A lysine near the end of a helix, its long side chain tipped with a positive charge, marks the site studied here on a bacterial 4Fe-4S ferredoxin. The helix also presents acidic and hydrophobic side chains, and the site extends onto neighbouring strands. The binder was a nanobody of 115 residues. All structures and binding outcomes below came from computer prediction, and none was measured.

Target sequence: MRTERIVLHFPKELADKPIIVNLVKKFDLDFNILKATITPDAEGVMVLEISGEDDNFLKGIEYLKDLGVSIQPLSKDVIWLEEKCVHCGYCVSYCPTKALYRNEKTLMVGFDSQKCTACGVCIEICPYNAMEMKIFV

Starting nanobody: QVQLVESGGALVQPGGSLRLSCAASGFTIINDLIRWYRQAPGKEREWVAGMLIFLNLISYEDSVKGRFTISRDDARNTVYLQMNSLKPEDTAVYYCNVNIGRNYWGQGTQVTVSS

Predicted complex (target, then binder):
């Protein structure tokens, strides 16, 4: 049993189709919609929280990809706006994976997106708004 | 330019081991579901295992569980299939696969398990 947050990008041709309900019906997966942006003239974007057994989870992902849905980690949408960052280091103490870090020699803040889990804490606490999650802006 | 190249197939004795490689280019394996399939002579292509790297999500077909292991080398953009305790029934051409808008397949690598 696992719970994961993923971003789905789907072509506009799928916007009126019941693709998400089949995760429950065919693969015994539960889901919560955290954000959805669906317009008639553009690709749809959806952030889902999906729960289920690993084998079913993988089969559900295969189903989505076979329909033409693009799957990506939510962490790809977390961005560091270096031009707004004053390198105070306040966020470093709150980053559970050390994706935000302080260089020991220069004392400058850096961001390693590959370590990011998209928890969102840095976005909430930065008084200079130097961290964003693009999909929620 | 999406390309997958399998390698490592060989003739081995029952009980032996092999490691297959799937070298990927034109996309980053970290963000995609990479699958291994196999096709024995006269049979349909069958799913063997799959890996979605960014979730560390891995699943295996029942007959290979405990014997086969997927791993990866992100720096080389390569996925591996370690095959242990090989049986004659594992004889097949092994393919790796990714779906990025459409299915891409490698050319396959032959594994033969024979005494």
């Amino acid at each position: 049993m696992r719970t994961e947050r993923i971003v789905l990008h789907f072509p506009k041709e799928l916007a009126d189709k019941p693709i998400i309900v089949n995760l429950v019906k065919k693969f015994d997966l539960d889901f919560n919609i955290l954000k959805a942006t669906i317009t008639p003239d553009a690709e749809g974007v959806m952030v889902l929280e999906i729960s289920g057994e690993d084998d079913n989870f993988l089969k559900g992902i295969e189903y989505l990809k076979d329909l033409g849905v693009s799957i990506q980690p939510l962490s790809k949408d977390v961005i560091w706006l270096e031009e707004k960052c004053v390198h105070c280091g306040y966020c470093v103490s709150y980053c559970p994976t050390k994706a935000l870090y302080r260089n020991e020699k220069t004392l400058m803040v850096g961001f390693d997106s590959q370590k990011c889990t998209a928890c969102g804490v840095c976005i909430e606490i930065c008084p200079y708004n130097a961290m964003e999650m693009k999909i929620f802006v | 330019q999406v390309q997958l190249v399998e390698s490592g197939g060989a003739l081995v004795q029952p009980g032996g081991s092999l490691r297959l490689s799937c070298a990927a280019s034109g996309f980053t394996i970290i963000n995609d579901l990479i699958r291994w399939y196999r096709q024995a002579p006269g049979k349909e292509r069958e799913w063997v295992a799959g890996m979605l790297i960014f979730l560390n999500l891995i699943s295996y077909e029942d007959s290979v569980k405990g014997r086969f292991t997927i791993s990866r080398d992100d720096a080389r953009n390569t996925v591996y299939l370690q095959m242990n305790s090989l049986k004659p029934e594992d004889t097949a051409v092994y393919y790796c696969n990714v779906n990025i808008g459409r299915n891409y397949w490698g050319q396959g690598t032959q594994v033969t398990v024979s005494s």

Residues are numbered sequentially along each chain, without an antibody numbering scheme. In the starting model, the nanobody's CDR2 laid Leu52, Phe54, Leu55 and Leu57 across the target's helix and strands. Asp32 in CDR1 and Asn99 in CDR3 engaged that lysine, the target's Lys65. The nanobody's own Lys65, a framework residue, formed a salt bridge with the target's Asp55.

The first candidate, Leu57Arg in CDR2, scored far below the starting design. Leucine had rested against the target's Arg2, Asp54, Phe57 and Leu58, whereas the mutant could not be placed with confidence. A long, charged side chain was probably ill suited to the hydrophobic Phe57 and Leu58, and may have been repelled by Arg2.

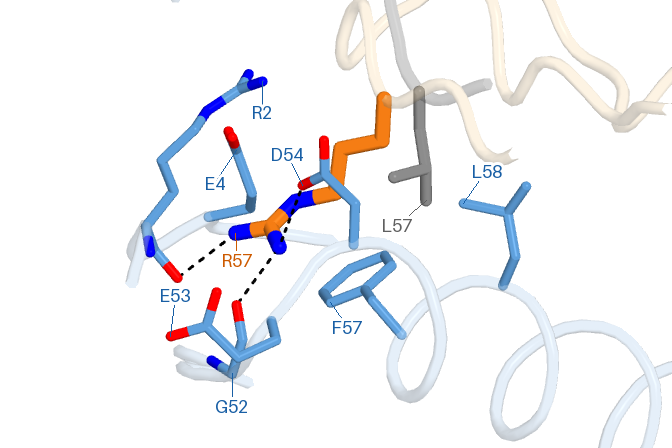
Leu57Arg near the target's Arg2, Asp54, Phe57 and Leu58, with the old side chain in gray, the new one in orange and target residues in blue. Dashes in these pictures mark polar contacts in a single prediction; some don't hold up in repeat predictions, and the text doesn't count them.

Gly50Tyr in CDR2, paired with Asn99Asp in CDR3, underperformed badly in silico. Gly50 had only grazed the target's Leu58, and Asn99 had been hydrogen-bonded to the target's Lys65 through backbone atoms. No reliable complex emerged. Tyrosine may have lacked room, or aspartate may have been unwelcome near the target's Asp66, but the two effects could not be separated.

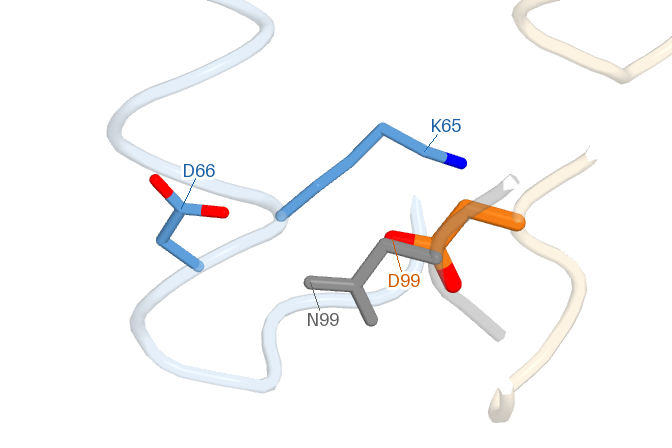
Asn99Asp with the target's Lys65 and Asp66.

With Leu57Ile, predicted affinity was essentially unchanged. Isoleucine covered the same target residues as leucine, although a hydrogen bond from framework Trp47 to the target's Glu62 disappeared. The position apparently accepted another aliphatic side chain of equal size. With no gain, the starting design was retained.

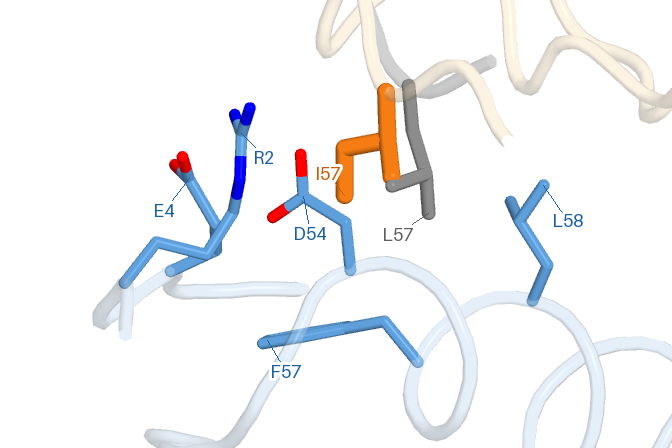
Leu57Ile with the target's Arg2, Asp54, Phe57 and Leu58.

Arg35Asn in CDR1 gave a poorer predicted binder. Arginine had lain against the target's Glu62, which the shorter asparagine scarcely reached. The nanobody's Leu33 also lost its packing on the target's Lys65, and Trp47 its hydrogen bond to Glu62. Removing a long, positive side chain seemed, in this setting, to loosen the hold on the acidic helix.

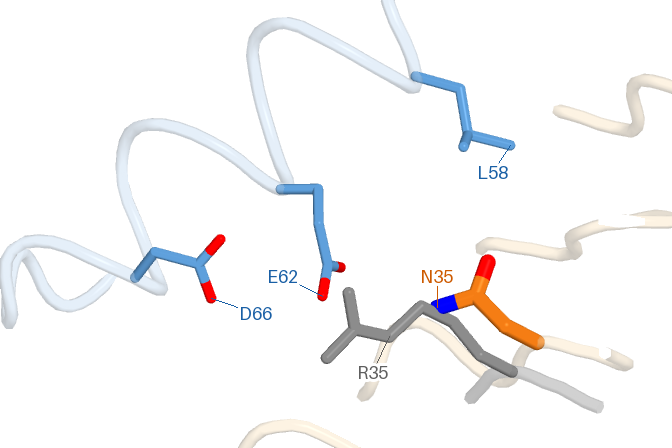
Arg35Asn with the target's Leu58, Glu62 and Asp66.

A candidate combining Arg35Met, Phe54Tyr, Leu57Gly and Asn99Gln came out far behind in the prediction. The original residues had touched the target's Glu62, its Ile71 to Pro73 stretch, the patch around Phe57, and Lys65, respectively. The new binding mode was too uncertain to read. Glycine would have stripped away the packing at position 57, though any of the mutations could have contributed.

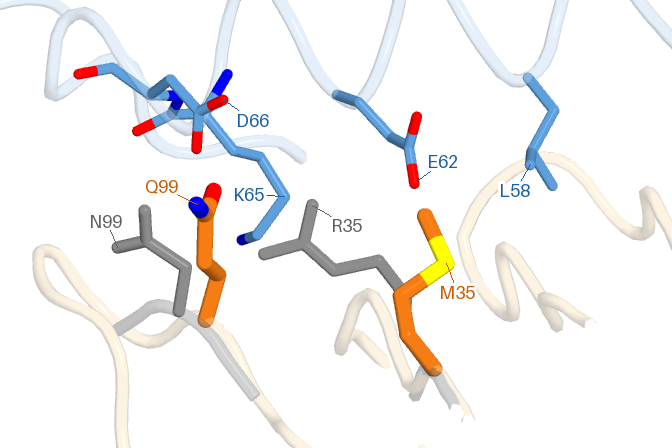
Asn99Gln and Arg35Met, laid onto the earlier design's pose, with the target's Leu58, Glu62, Lys65 and Asp66.

Together, Arg35Gly, Gly50Leu, Phe54Ser and Ser59Lys lowered predicted affinity sharply, leaving no dependable orientation. The set removed side chains that had packed on the target's Glu62 and Pro73, and added bulk near its Leu58. It also replaced the nanobody's Ser59, whose small side chain had packed on Leu58 and which had been hydrogen-bonded to the target's Asp55. No single cause could be assigned.

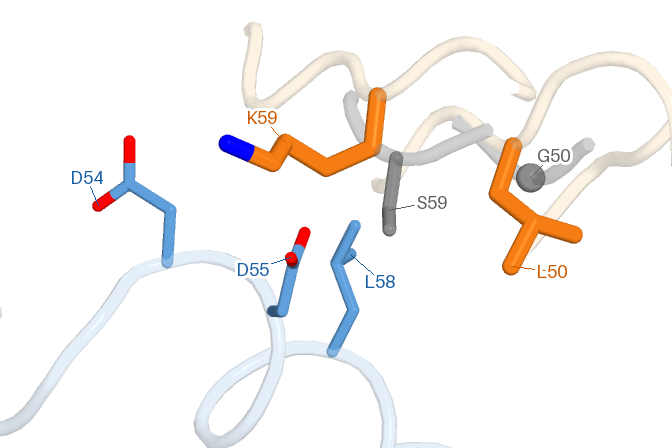
Ser59Lys and Gly50Leu with the target's Asp54, Asp55 and Leu58.

Asn99Tyr alone scored well below the starting design. Asparagine had bonded to the target's Lys65, but with tyrosine the prediction found no convincing complex. Bonding to a backbone requires a close approach, which a large aromatic ring may have prevented at this end of the helix.

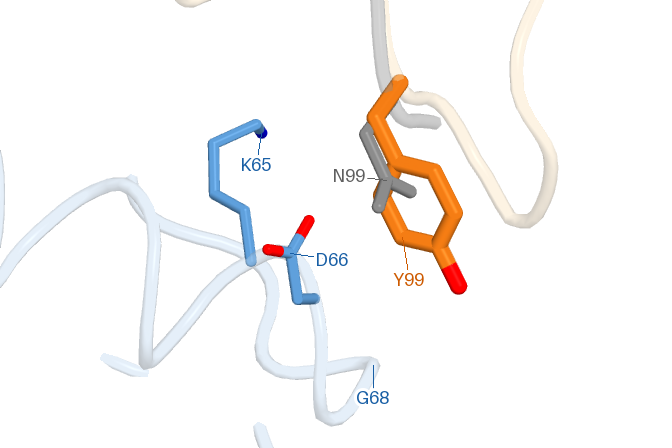
Asn99Tyr with the target's Lys65, Asp66 and Gly68.

The combination of Asp32Gly, Leu52Arg, Leu55Tyr and Leu57Asn was a much poorer predicted binder, with no trustworthy placement. It gave up the salt bridge to the target's Lys65 and replaced leucines that had covered the target's Ile61, Phe57 and Leu58. Losing a charge pair while making the hydrophobic face more polar plausibly explained the result, although the share of each mutation was unknown.

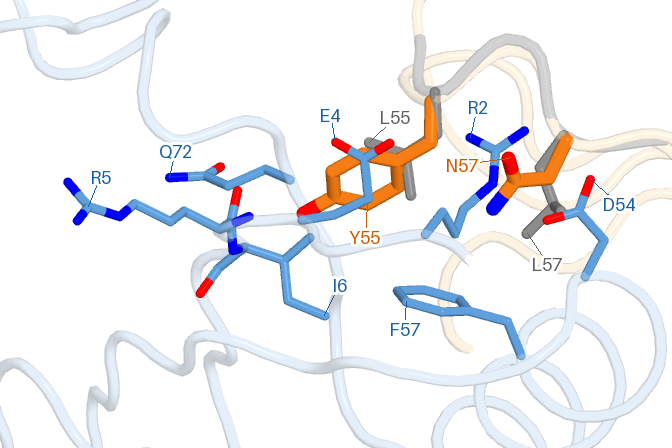
Leu55Tyr and Leu57Asn, laid onto the earlier design's pose, with the target's Arg2, Glu4, Ile6, Asp54 and Phe57.

Ile58Thr in CDR2 outperformed the starting design in silico. Isoleucine had made no lasting contact with the target, and threonine only brushed its Asp54, Asp55 and Leu58. A smaller, polar residue may have sat more comfortably beside the aspartates, but such faint contacts did not really explain the gain. This candidate became the best design so far.

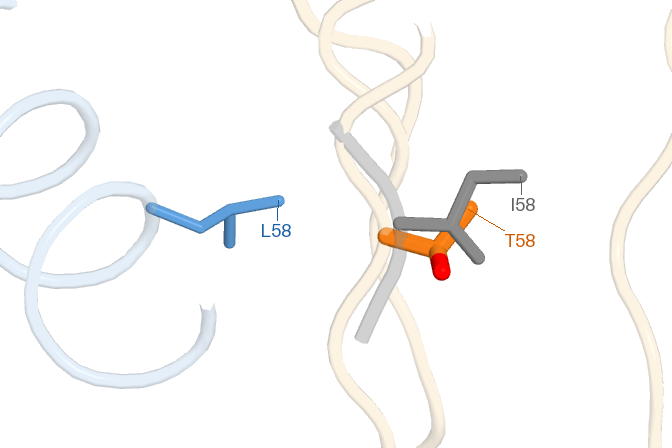
Ile58Thr with the target's Leu58.

Ile30Thr, Asn31His and Asp32Glu in CDR1, together with the reversion Thr58Ile, came out behind the best design so far in the prediction. Thr30 picked up a faint contact with the target's Gln114, and His31 packed on its Pro73 and Lys76, which asparagine had merely skimmed. Glu32 kept the salt bridge, and the backbone of the nanobody's Asn56 bonded to the target's Arg2. The added contacts did not account for the decline. Giving up Thr58 was a plausible cause, since that undid the previous gain.

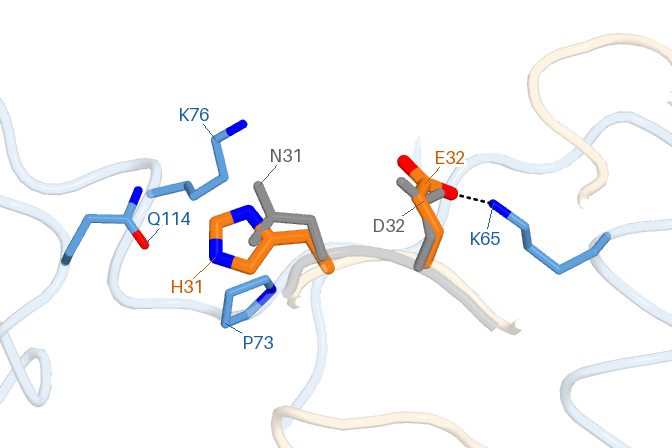
Asn31His and Asp32Glu with the target's Lys65, Pro73, Lys76 and Gln114.

Predicted affinity was lower for a candidate carrying Asn31Ser, Leu55Phe, Leu57Thr and Asn99Gln. Ser31 lost touch with the target, while Gln99 still bonded to the backbone of the target's Lys65. Phe55 reached further than leucine, onto the target's Ile6 and Pro73, but the nanobody's Phe54 left Ile71 and Gln72. Thr57 gained a hydrogen bond to the target's Arg2 and lost its packing on Phe57. The nanobody's Leu52 moved onto the target's Phe57 and Leu58 as Leu33 left Leu58. This reshuffled packing may have fitted less well overall.

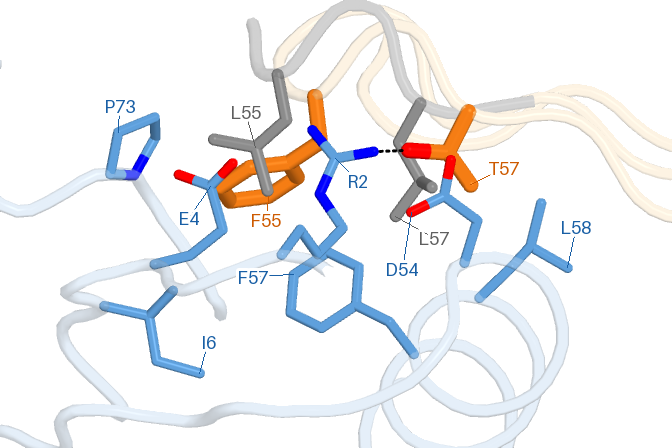
Leu55Phe and Leu57Thr with the target's Arg2, Glu4, Ile6, Phe57, Leu58 and Pro73.

Asp32Glu on its own scored level with the best design so far and was not carried forward. The longer side chain preserved the salt bridge to the target's Lys65, and the nanobody's Leu33 gained contact with the target's Ile61. The flexible lysine apparently accommodated either acid.

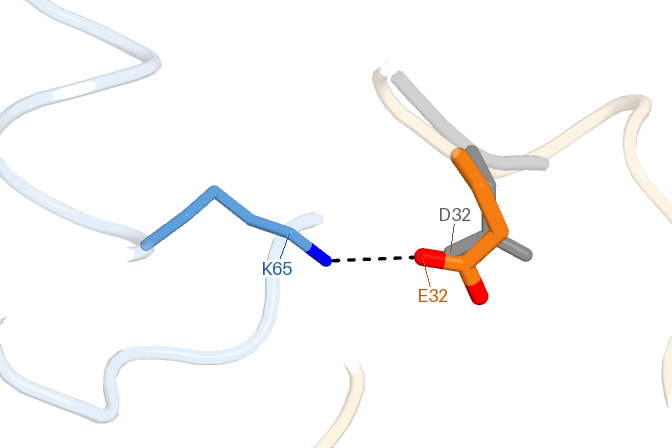
Asp32Glu with the target's Lys65.

Leu57His underperformed by a wide margin in silico. Where leucine had packed on the target's Arg2, Asp54, Phe57 and Leu58, histidine yielded no credible arrangement. Its flat, polar ring was presumably a poor substitute for an aliphatic group, consistent with the contrast between arginine and isoleucine here.

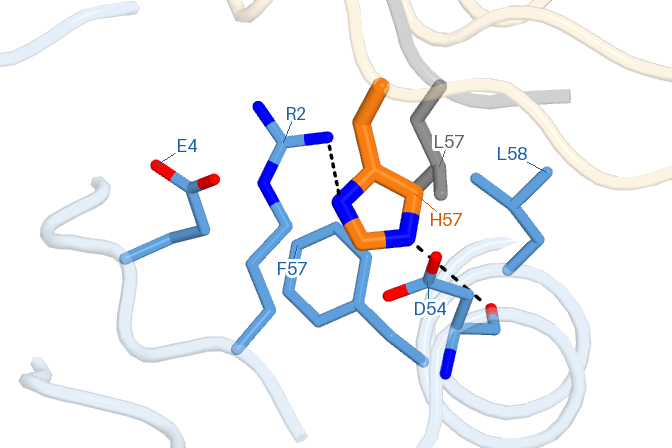
Leu57His with the target's Arg2, Glu4, Asp54, Phe57 and Leu58.

Asn31Val, Leu33Trp, Leu57Gln and Ser59Tyr jointly fell far behind in the prediction, and the complex was left unresolved. Asn31 had been peripheral, but Leu33 and Ser59 had both sat directly against the target's helix, touching its Leu58. Large rings there may have held the proteins apart, while glutamine again made position 57 polar. Either explanation was possible.

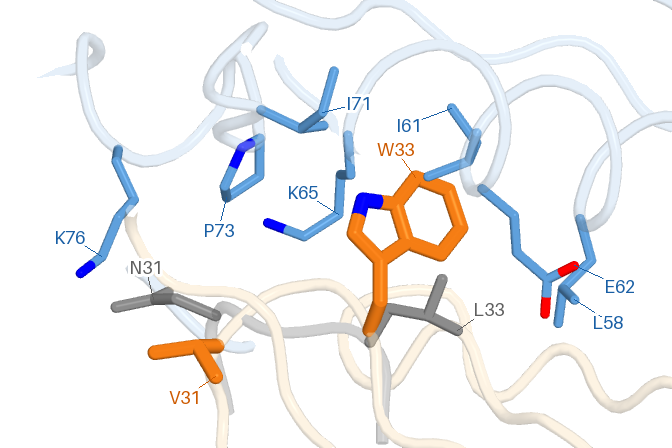
Leu33Trp and Asn31Val, laid onto the earlier design's pose, with the target's Leu58, Ile61, Glu62, Lys65 and Pro73.

A candidate with Ile30Arg, Arg35Asn, Leu57Ile and Asn103His was a better predicted binder than the best design so far. Position 30 remained away from the target, and Ile57 kept leucine's contacts. Arg35 had by this stage formed a salt bridge with the target's Asp66; Asn35 gave that up and hydrogen-bonded to Glu62. In CDR3, His103 bonded to Asp66, where asparagine had made no steady contact, and Asn99 gained a bond to Glu62. The nanobody's Asn31 and Leu33 also settled onto the target's Pro73 and Ile61, respectively.

Tested singly on the starting design, Arg35Asn had been unfavorable and Leu57Ile neutral. The gain therefore seemed to depend on the other mutations or on context, perhaps through the rebuilt hydrogen bonds around the target's acids. All four mutations were carried forward.

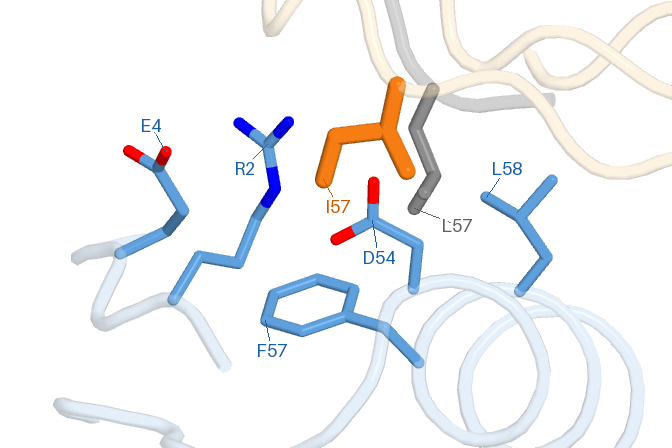
Leu57Ile with the target's Arg2, Asp54, Phe57 and Leu58.

Gly50Ser in CDR2 with Ile100Trp in CDR3 scored above that design, and both were kept. Serine, like glycine, only grazed the target's Leu58. Tryptophan lightly touched the target's Lys65, where isoleucine had made no lasting contact. The nanobody's Gly101 gained a backbone-to-backbone hydrogen bond with that lysine and Leu52 packed on the target's Leu58, while His103 lost its bond to Asp66. The benefit may have come from repositioned loops, and neither mutation could be credited alone.

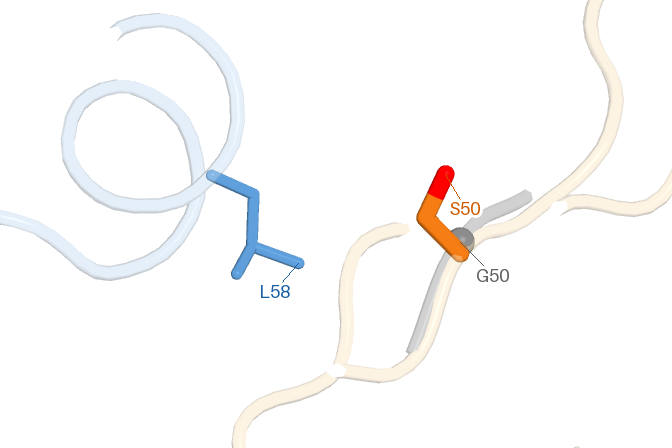
Gly50Ser with the target's Leu58.

This candidate was the best overall, with a confidently modelled interface and a predicted affinity far higher than at the start. It carried Ile30Arg, Arg35Asn, Gly50Ser, Leu57Ile, Ile58Thr, Ile100Trp and Asn103His.

Final nanobody: QVQLVESGGALVQPGGSLRLSCAASGFTIRNDLINWYRQAPGKEREWVASMLIFLNITSYEDSVKGRFTISRDDARNTVYLQMNSLKPEDTAVYYCNVNWGRHYWGQGTQVTVSS

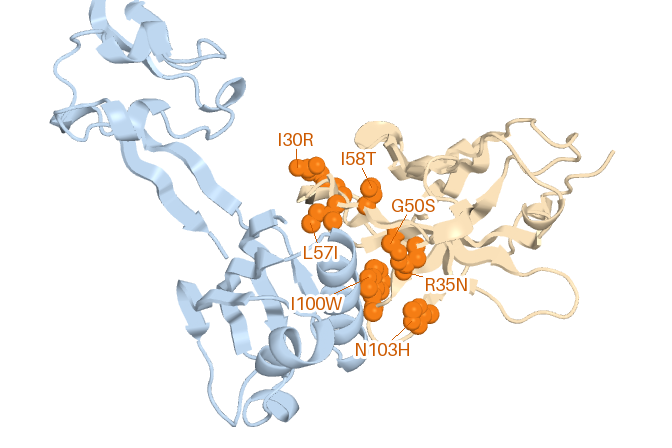
The whole final complex, with the target in pale blue, the nanobody in pale orange and side chains that differ from the start as orange spheres.

The predictions favored a hydrophobic centre bordered by polar contacts. Nanobody position 57 needed leucine or isoleucine against the target's Phe57 and Leu58, supported by leucines at 33, 52 and 55 and by Phe54 near the target's Pro73. At the target's Lys65, the models favored an acid at nanobody position 32 and close backbone bonding from Asn99 and Gly101. Asn35 and Asn99 supplied hydrogen bonds to the target's Glu62, although Asn35 appeared in an improvement only alongside other mutations. The nanobody's Ser59 and Lys65 held the target's Asp55, and threonine was preferred to isoleucine at position 58.

The predictions argued most directly against arginine or histidine at nanobody position 57 and tyrosine at 99. Bulky residues at 33, 50 and 59 were also suspect, though they were tested only in combinations. Extra contacts alone did not ensure higher predicted affinity, and every candidate that improved it kept the hydrophobic character of the centre.